Q: The target is a VRR-NUC domain-containing protein, or possibly one domain of it: MRHLEDNLQKSIIKYWDLKYPKWKKRLACVPNGGKRNAIEAAKFKQMGVRAGFPDLILLIPNKFYPFCGIELKIKTGRQSEHQKEYQKEFESIGAKYVVVRSLDEFIKVVNDYLKYV

The starting nanobody, numbered sequentially along its chain, is: QVQLQESGGGLVQAGGSLRLSCAVSGITFSAYHFYWYRQAPGKQRELVAIIISTGITIYADSAKGRFTISRDNTKNTVYLQMDNLKPEDTAVYYCNALAGDDEYWGQGTQVTVSS

The predicted pose of the binder on its target:
């Protein structure tokens, strides 16, 4: 699961950095994953790691949205309840939230988003 | 066993052309994105070109207009056509494959462009 989503994320970052080098810093990972024992999990929670936060943030405002949260899922993976809560949080402040399952899907979403920059 | 085998490197005069090949075995070729990287002496490895499993291509600014990445799903081979070569293109060129399952690297092929 995690290995497969990591490779999807790698492909997205490789694409972004090559296609939009002037905007390299505008797409960033929020590291909220990894294997953790109970002590490490409590420490990361105390540091503000939030269950369900999107994997990537696109920090480019467009005509309709101030920014876009991007959740990565492989195959038939579904949003967790925490991820659904974060979708509501993003949408409540007018931000865009998307679920992306492939590099091709990412490209389509970003192309549509950037039309209105 | 997965293999990425680059070939087609060599010595060429500035202004010349080379075609690199990356022969791929041991994976479902059509499912992978492919990448050409290069590494010049004393420099960090840099991404030169991407070809996505669906055929979309992306190029570094240094390669645009001179290099063309392509794939042949029937021969399980990725190509990098390099035209109007410059001494700055001298490097070891690496083929890289990535899909949701795994990432693989070739051993590299040397390209040397003389002035």
């Amino acid at each position: 699961m995690r290995h497969l989503e990591d490779n999807l994320q790698k492909s997205i970052i490789k694409y972004w950095d090559l296609k939009y080098p002037k905007w390299k810093k505008r797409l960033a990972c929020v590291p909220n994953g990894g294997k953790r024992n109970a002590i490490e999990a409590a420490k990361f929670k105390q540091m503000g790691v939030r269950a369900g936060f999107p994997d990537l943030i696109l920090l480019i405002p467009n005509k309709f949205y101030p920014f876009c949260g991007i959740e990565l899922k492989i195959k038939t993976g579904r949003q967790s309840e925490h991820q659904k809560e974060y979708q509501k949080e993003f949408e409540s402040i007018g931000a865009k939230y998307v679920v992306v399952r492939s590099l091709d899907e990412f490209i389509k979403v970003v192309n549509d988003y950037l039309k209105y920059v | 066993q997965v293999q990425l085998q680059e070939s087609g490197g060599g010595l060429v005069q500035a202004g010349g052309s080379l075609r690199l090949s990356c022969a791929v075995s041991g994976i479902t070729f059509s499912a992978y994105h492919f990448y050409w990287y290069r590494q010049a002496p004393g420099k960090q490895r840099e991404l030169v070109a991407i070809i996505i499993s669906t055929g979309i291509t992306i190029y570094a600014d240094s390669a645009k207009g001179r290099f063309t990445i392509s794939r042949d799903n029937t021969k399980n081979t990725v190509y990098l056509q390099m035209d109007n070569l410059k001494p700055e293109d001298t490097a070891v060129y690496y083929c890289n494959a990535l899909a949701g399952d795994d990432e693989y690297w070739g051993q590299g092929t040397q390209v040397t462009v003389s002035s």

A: All structures and binding effects here are computed predictions, not experimental results.

Q: What does A99G do in the binder's CDR3, where the backbone of Ala99 hydrogen-bonds to target Asn7?

A: Predicted affinity increases greatly, and this candidate becomes the baseline. Gly99 keeps that bond, while binder Asp101 loses a backbone bond to target His3. The contacts don't explain the gain, though glycine may let the loop settle more comfortably.

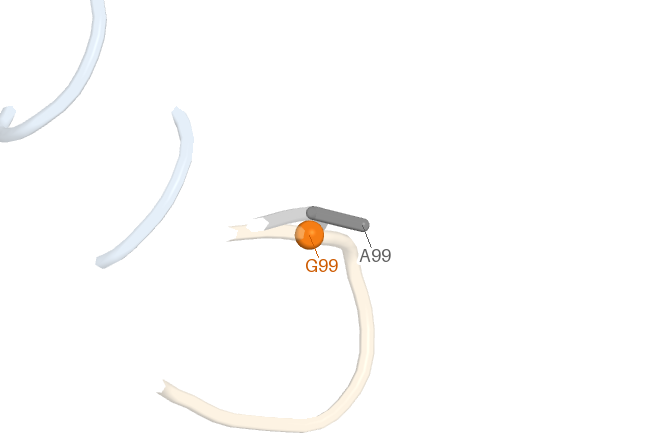
A99G is shown with no target residue near enough to draw; close-ups color old side chains gray, new ones orange and target residues blue. Each close-up shows one of several predicted models, with close polar atoms joined by dashes; a bond that most other predictions lack is treated as absent in the text.

Q: And G99R, replacing that glycine bonded to target Asn7?

A: The predicted effect is strongly negative. No reliable binding pose emerges, perhaps because a long, charged side chain disturbs a loop that binds here through its backbone.

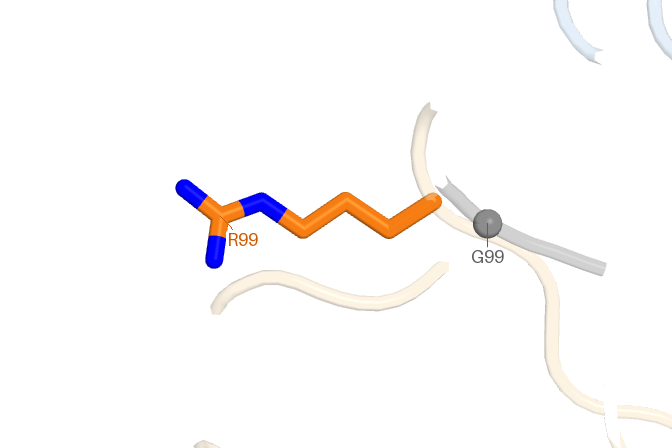
G99R is shown, with no target residue within drawing range.

Q: What about N96W with L98F? In CDR3, Asn96 hydrogen-bonds to target Lys14, and Leu98 lies against target Asn7, Lys10, Ser11 and Lys14.

A: The pair is predicted to destabilize the complex severely, and its placement is uncertain. The rings may crowd this helix face, and tryptophan lacks asparagine's oxygen for bonding to lysine. Either replacement could be responsible.

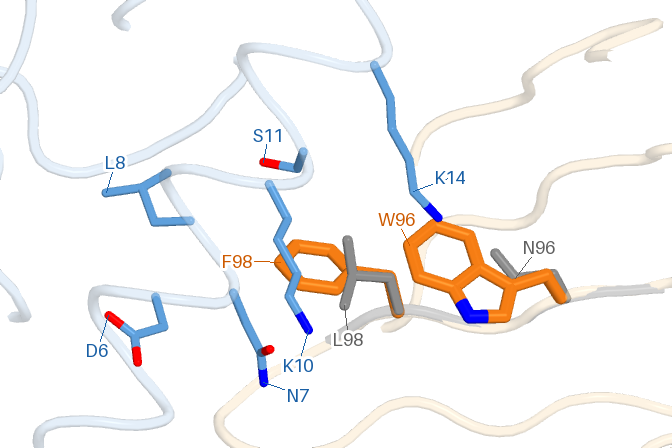
N96W and L98F are overlaid on the baseline pose near target Asn7, Lys10, Ser11 and Lys14.

Q: In CDR2, Ile56 only grazes target Asp104 and Ile107. How does I56F fare?

A: The modelled interaction gets much weaker. Phe56 merely brushes target Tyr15 instead. The ring may fit this edge poorly, but such light contacts hardly explain so large a loss.

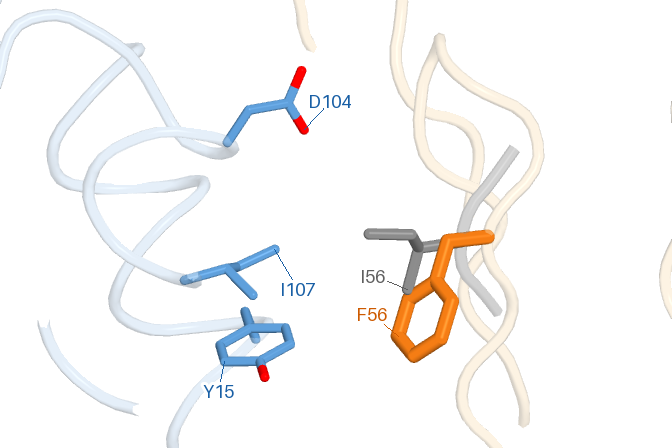
I56F is shown with target Tyr15, Asp104 and Ile107.

Q: What happens with L98Q alone, at the leucine resting on target Asn7, Lys10, Ser11 and Lys14?

A: Predicted affinity decreases sharply, with no dependable pose. Those target residues are polar, but lysine has a long hydrocarbon stem, which leucine probably covers better than a polar amide can.

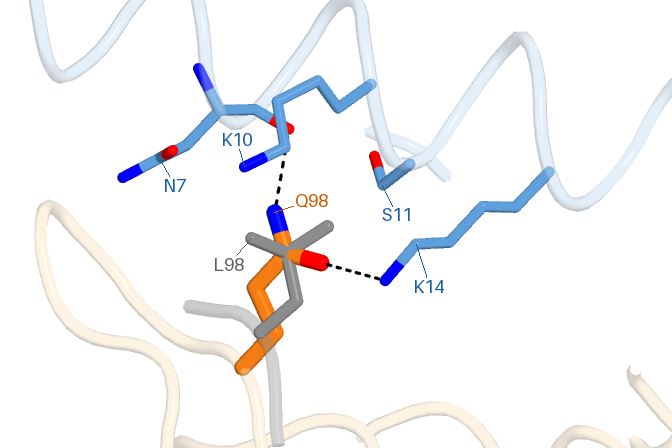
L98Q is shown with target Asn7, Lys10, Ser11 and Lys14.

Q: Take I50W with Y59F in CDR2. Ile50 sits against target Lys14 and Leu18, while Tyr59 hardly reaches Leu18.

A: Together they have a large negative predicted effect, and the binder cannot be placed with confidence. Tryptophan may be too bulky for this site, although the loss of the tyrosine hydroxyl could also matter.

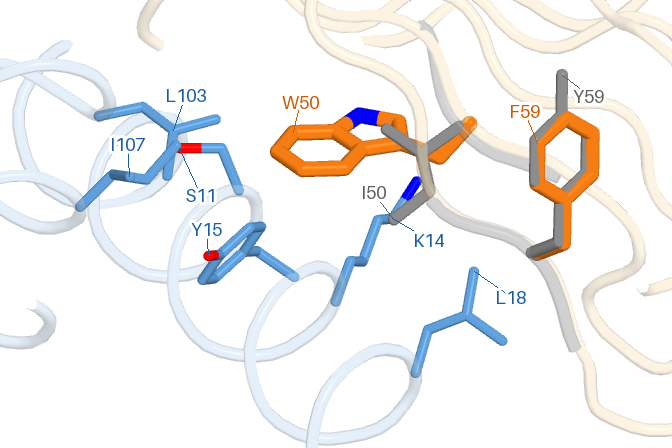
I50W and Y59F are overlaid on the baseline pose near target Lys14, Tyr15 and Leu18.

Q: What of I50L with T54S? Ile50 touches target Lys14 and Leu18; Thr54, also in CDR2, both presses against and hydrogen-bonds to target Asp104.

A: The modelled interaction gets stronger, making this the baseline. Leu50 retains only the Leu18 contact, Ser54 keeps just the hydrogen bond, and binder Ile56 now packs against target Ile107. Removing branches next to the backbone may help CDR2 settle, but neither replacement can be credited separately.

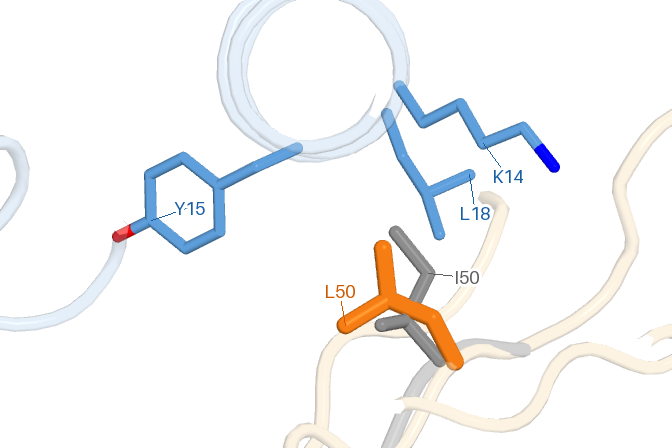
I50L is shown with target Lys14, Tyr15 and Leu18.

Q: How about I52R with Y59I? In CDR2, Ile52 leans on target Leu103, and Tyr59 skims target Leu18.

A: There is a steep decrease in predicted affinity, and no trustworthy pose. Arginine puts a charge against a hydrophobic residue, a plausible cost, though losing the binder's Tyr59 ring may contribute.

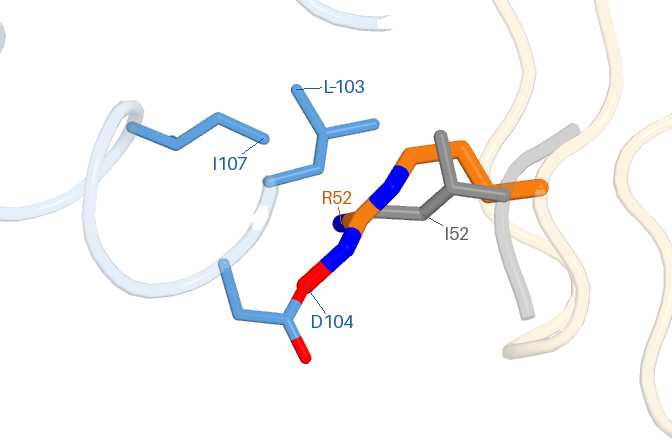
I52R is shown with target Leu103, Asp104 and Ile107.

Q: Suppose I56G is combined with L98S. Ile56 now contacts target Ile107, and Leu98 covers the helix around target Ser11 and Lys14.

A: That is predicted to destabilize the complex greatly, leaving the pose unresolved. Both replacements remove hydrocarbon surface, probably opening gaps at separate parts of the interface.

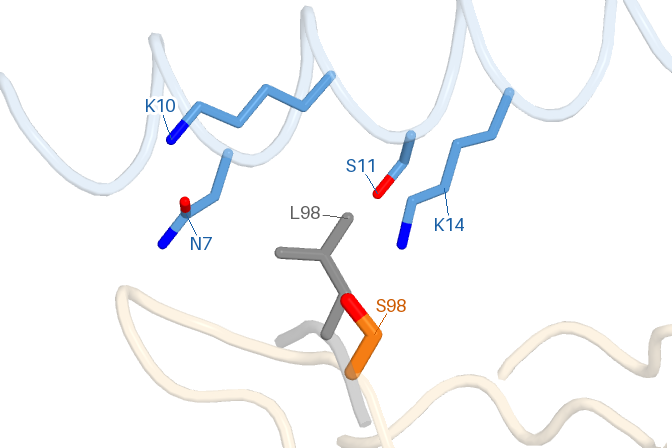
L98S is shown with target Asn7, Lys10, Ser11 and Lys14.

Q: And I52V with I58V? Ile52 meets target Leu103, while Ile58, further along CDR2, meets target Tyr15, Leu18 and Lys19.

A: The predicted effect is positive, so both join the baseline. The valines keep the same partners. Each stays hydrophobic while shedding a carbon, which may ease a tight fit, but the contacts don't reveal which one helps.

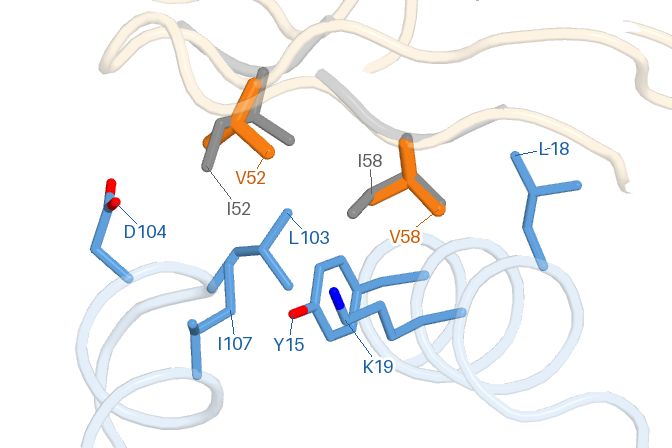
I52V and I58V are shown with target Tyr15, Leu18, Lys19 and Leu103.

Q: What does L50Y do alongside N96E? In this baseline, Leu50 touches target Tyr15 and Leu18, and Asn96 hydrogen-bonds to target Lys14.

A: Predicted affinity decreases by a wide margin. Yet Tyr50 adds contacts with target Lys14 and Leu103 and a hydrogen bond to the backbone of target Ser11. Glu96 forms a salt bridge with Lys14, while binder Glu103 loses its own. The ring may crowd the interface, or the glutamates may compete; extra contacts need not mean a better fit.

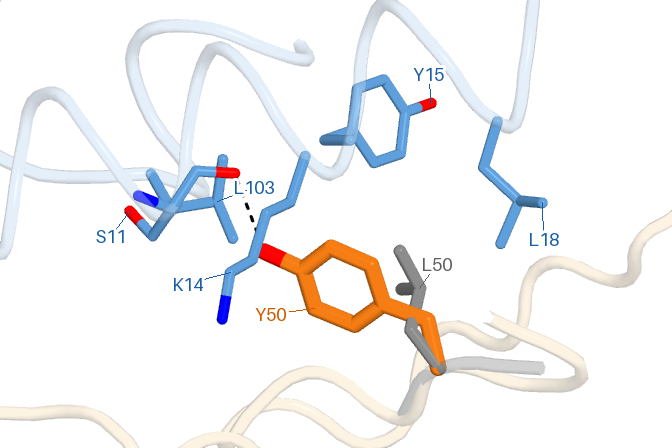
L50Y is shown with target Ser11, Lys14, Tyr15, Leu18 and Leu103.

Q: Asp102 in CDR3 makes only glancing contact with target Asn7. What follows from D102W?

A: Predicted affinity is about the same, and the baseline stays. Trp102 is just as peripheral, although binder Asp101 picks up contact with target Leu4. The ring probably faces mostly solvent.

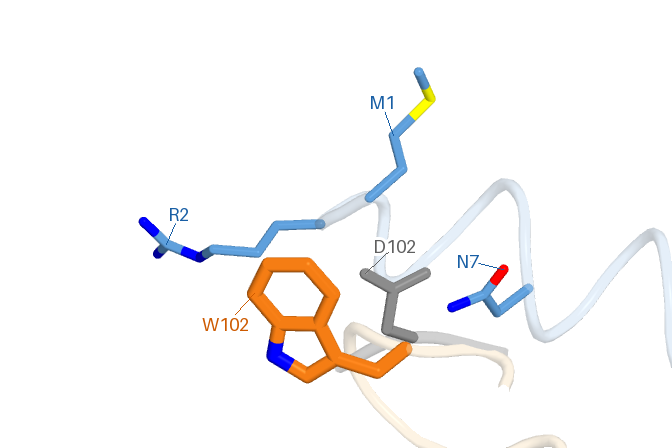
D102W is shown with target Met1, Arg2 and Asn7.

Q: What about N96D alone, at the asparagine bonded to target Lys14?

A: The predicted effect is neutral, so Asn96 remains. The hydrogen bond becomes a salt bridge, but the cost of stripping water from a charged group may cancel the attraction.

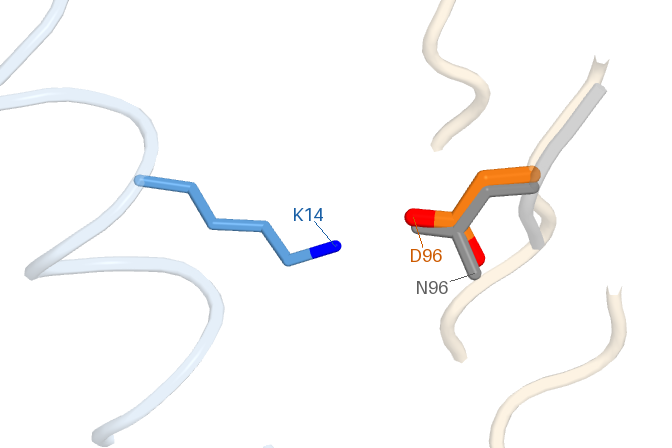
N96D is shown with target Lys14.

Q: And N96D together with L50H, replacing both the asparagine bonded to target Lys14 and the leucine against target Tyr15 and Leu18?

A: Here the modelled interaction gets weaker. Asp96 again pairs with Lys14, while His50 keeps Tyr15 but loses Leu18. Since N96D alone is neutral, histidine is the likely cause, its polar ring being a poorer partner for leucine.

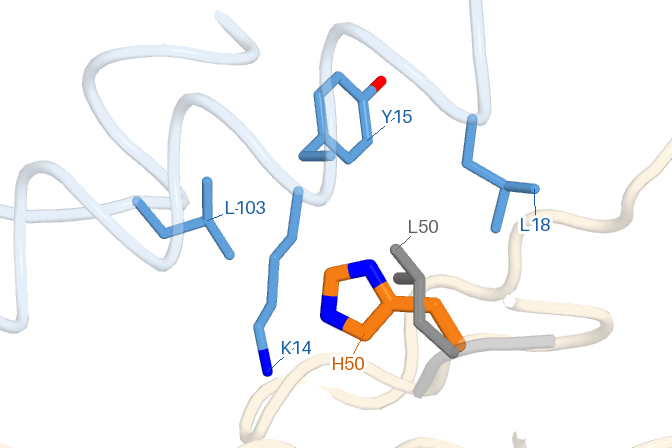
L50H is shown with target Lys14, Tyr15, Leu18 and Leu103.

Q: Binder Val58 nestles against target Tyr15, Leu18 and Lys19. How does V58F compare?

A: It is predicted to destabilize the complex substantially. Phe58 keeps those partners and reaches target Ile107, but binder Ile56 loses its contact there. Binder Leu47 also gains contact with target Lys14. The ring seems to displace its neighbor and shift the fit.

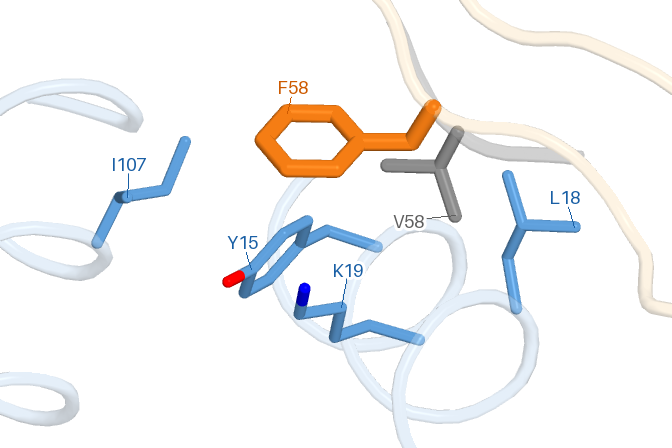
V58F is shown with target Tyr15, Leu18, Lys19 and Ile107.

Q: In CDR1, His33 rests on target Leu103 and Tyr35 on target Lys14. What do H33V and Y35N do together?

A: Their predicted effect is heavily negative, and no convincing pose forms. Smaller side chains probably cannot supply the broad surfaces of these rings, though their separate roles remain unclear.

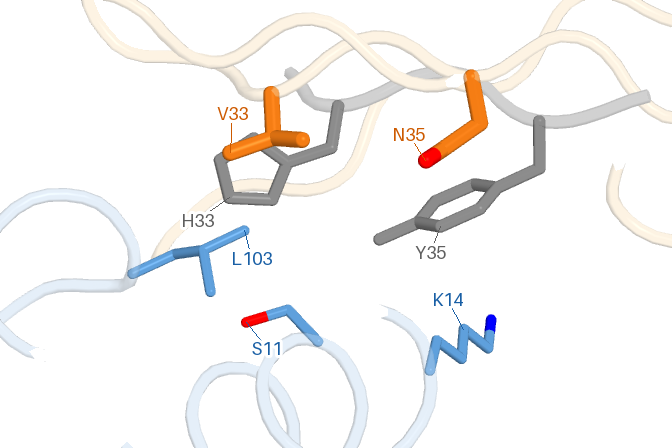
H33V and Y35N are shown with target Ser11, Lys14 and Leu103.

Q: Consider Y35T with L98Y. Tyr35 flanks target Lys14, and Leu98 spans target Asn7, Lys10, Ser11 and Lys14.

A: The modelled interaction gets far weaker. Thr35 makes no consistent contact, and Tyr98 keeps only Ser11 and Lys14. Binder Leu50 gains contact with Lys14, but binder Gly99 loses its bond to Asn7 and binder Glu103 its salt bridge to Lys10. Threonine may leave a gap while tyrosine pushes CDR3 out of position.

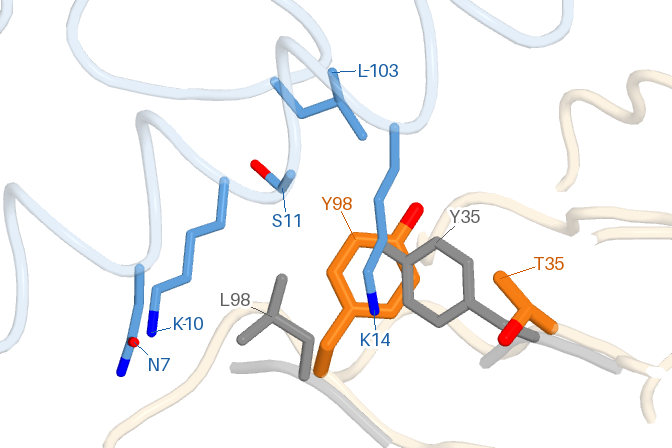
Y35T and L98Y are shown with target Asn7, Lys10, Ser11, Lys14 and Leu103.

Q: What does D102K change, given that binder Asp102 scarcely meets target Asn7?

A: Predicted affinity hardly moves, and Asp102 is kept. Lys102 remains at the fringe, though binder Gly99 loses its backbone bond to Asn7. Tolerating both a charge reversal and tryptophan suggests an exposed position.

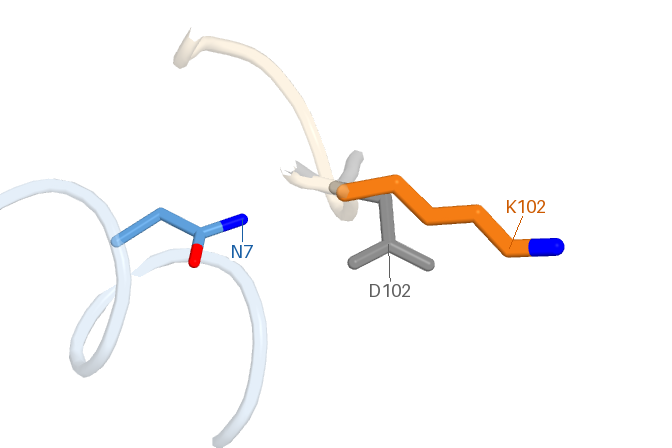
D102K is shown with target Asn7.

Q: Binder Ser54 hydrogen-bonds to target Asp104. What about S54Y?

A: Predicted affinity decreases. Tyr54 lies against Asp104 without the hydrogen bond, presumably because its hydroxyl sits too far out. Serine and threonine both hold theirs near the backbone.

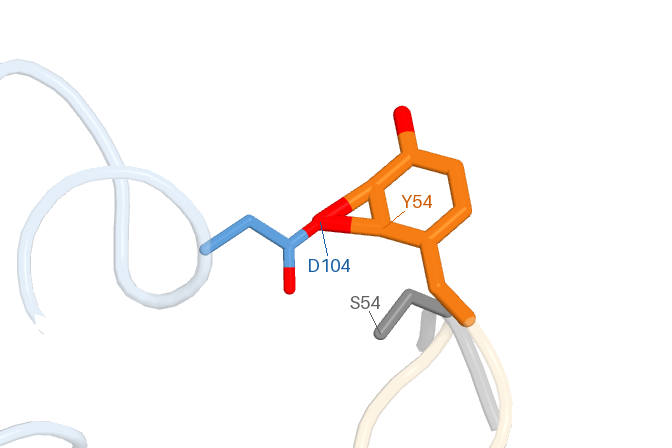
S54Y is shown with target Asp104.

Q: Which design comes out best overall?

A: The baseline carrying A99G, I50L, T54S, I52V and I58V. Its interface is modelled with confidence, and its predicted affinity is far above the starting design's: QVQLQESGGGLVQAGGSLRLSCAVSGITFSAYHFYWYRQAPGKQRELVALIVSSGITVYADSAKGRFTISRDNTKNTVYLQMDNLKPEDTAVYYCNALGGDDEYWGQGTQVTVSS

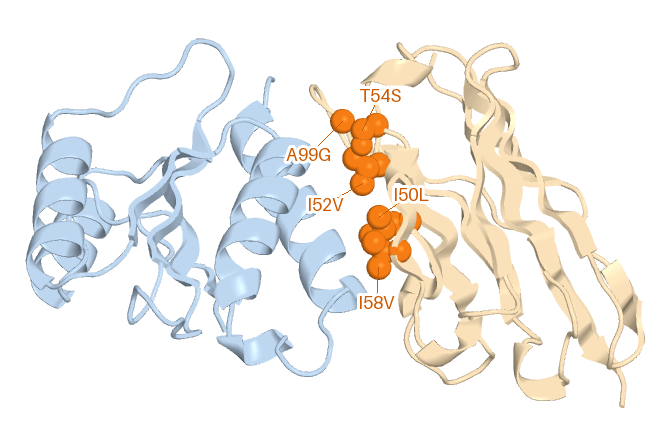
The final complex shows the target in pale blue, the binder in pale orange and the side chains that differ from the start as orange spheres.

Q: What does this target want from a binder?

A: Along the target helix from Asn7 to Lys14, the predictions favor leucine at binder position 98 and glycine at 99, with the Gly99 and Gly100 backbones bonding to Asn7. Target Lys14 is a hub: binder Tyr35 packs against it, Tyr37 and Asn96 hydrogen-bond to it, and Glu103 forms salt bridges with it and target Lys10. Aspartate serves about equally at binder position 96.

On the hydrophobic patch, they favor modest aliphatic side chains: binder Leu47 against target Leu18, Leu50 and Val58 against Tyr15 and Leu18, Ile56 against Ile107, and Val52, joined by His33, against Leu103. A short hydroxyl side chain at binder position 54 suits target Asp104, while binder position 102 appears permissive.

The predictions argue against arginine at binder position 99, glutamine at 98, and aromatic rings at 54, 56 or 58. On evidence from paired replacements, they also discourage rings at 50 or 98, arginine at 52, and shrinking the CDR1 rings. A close fit appears to matter more than added bulk.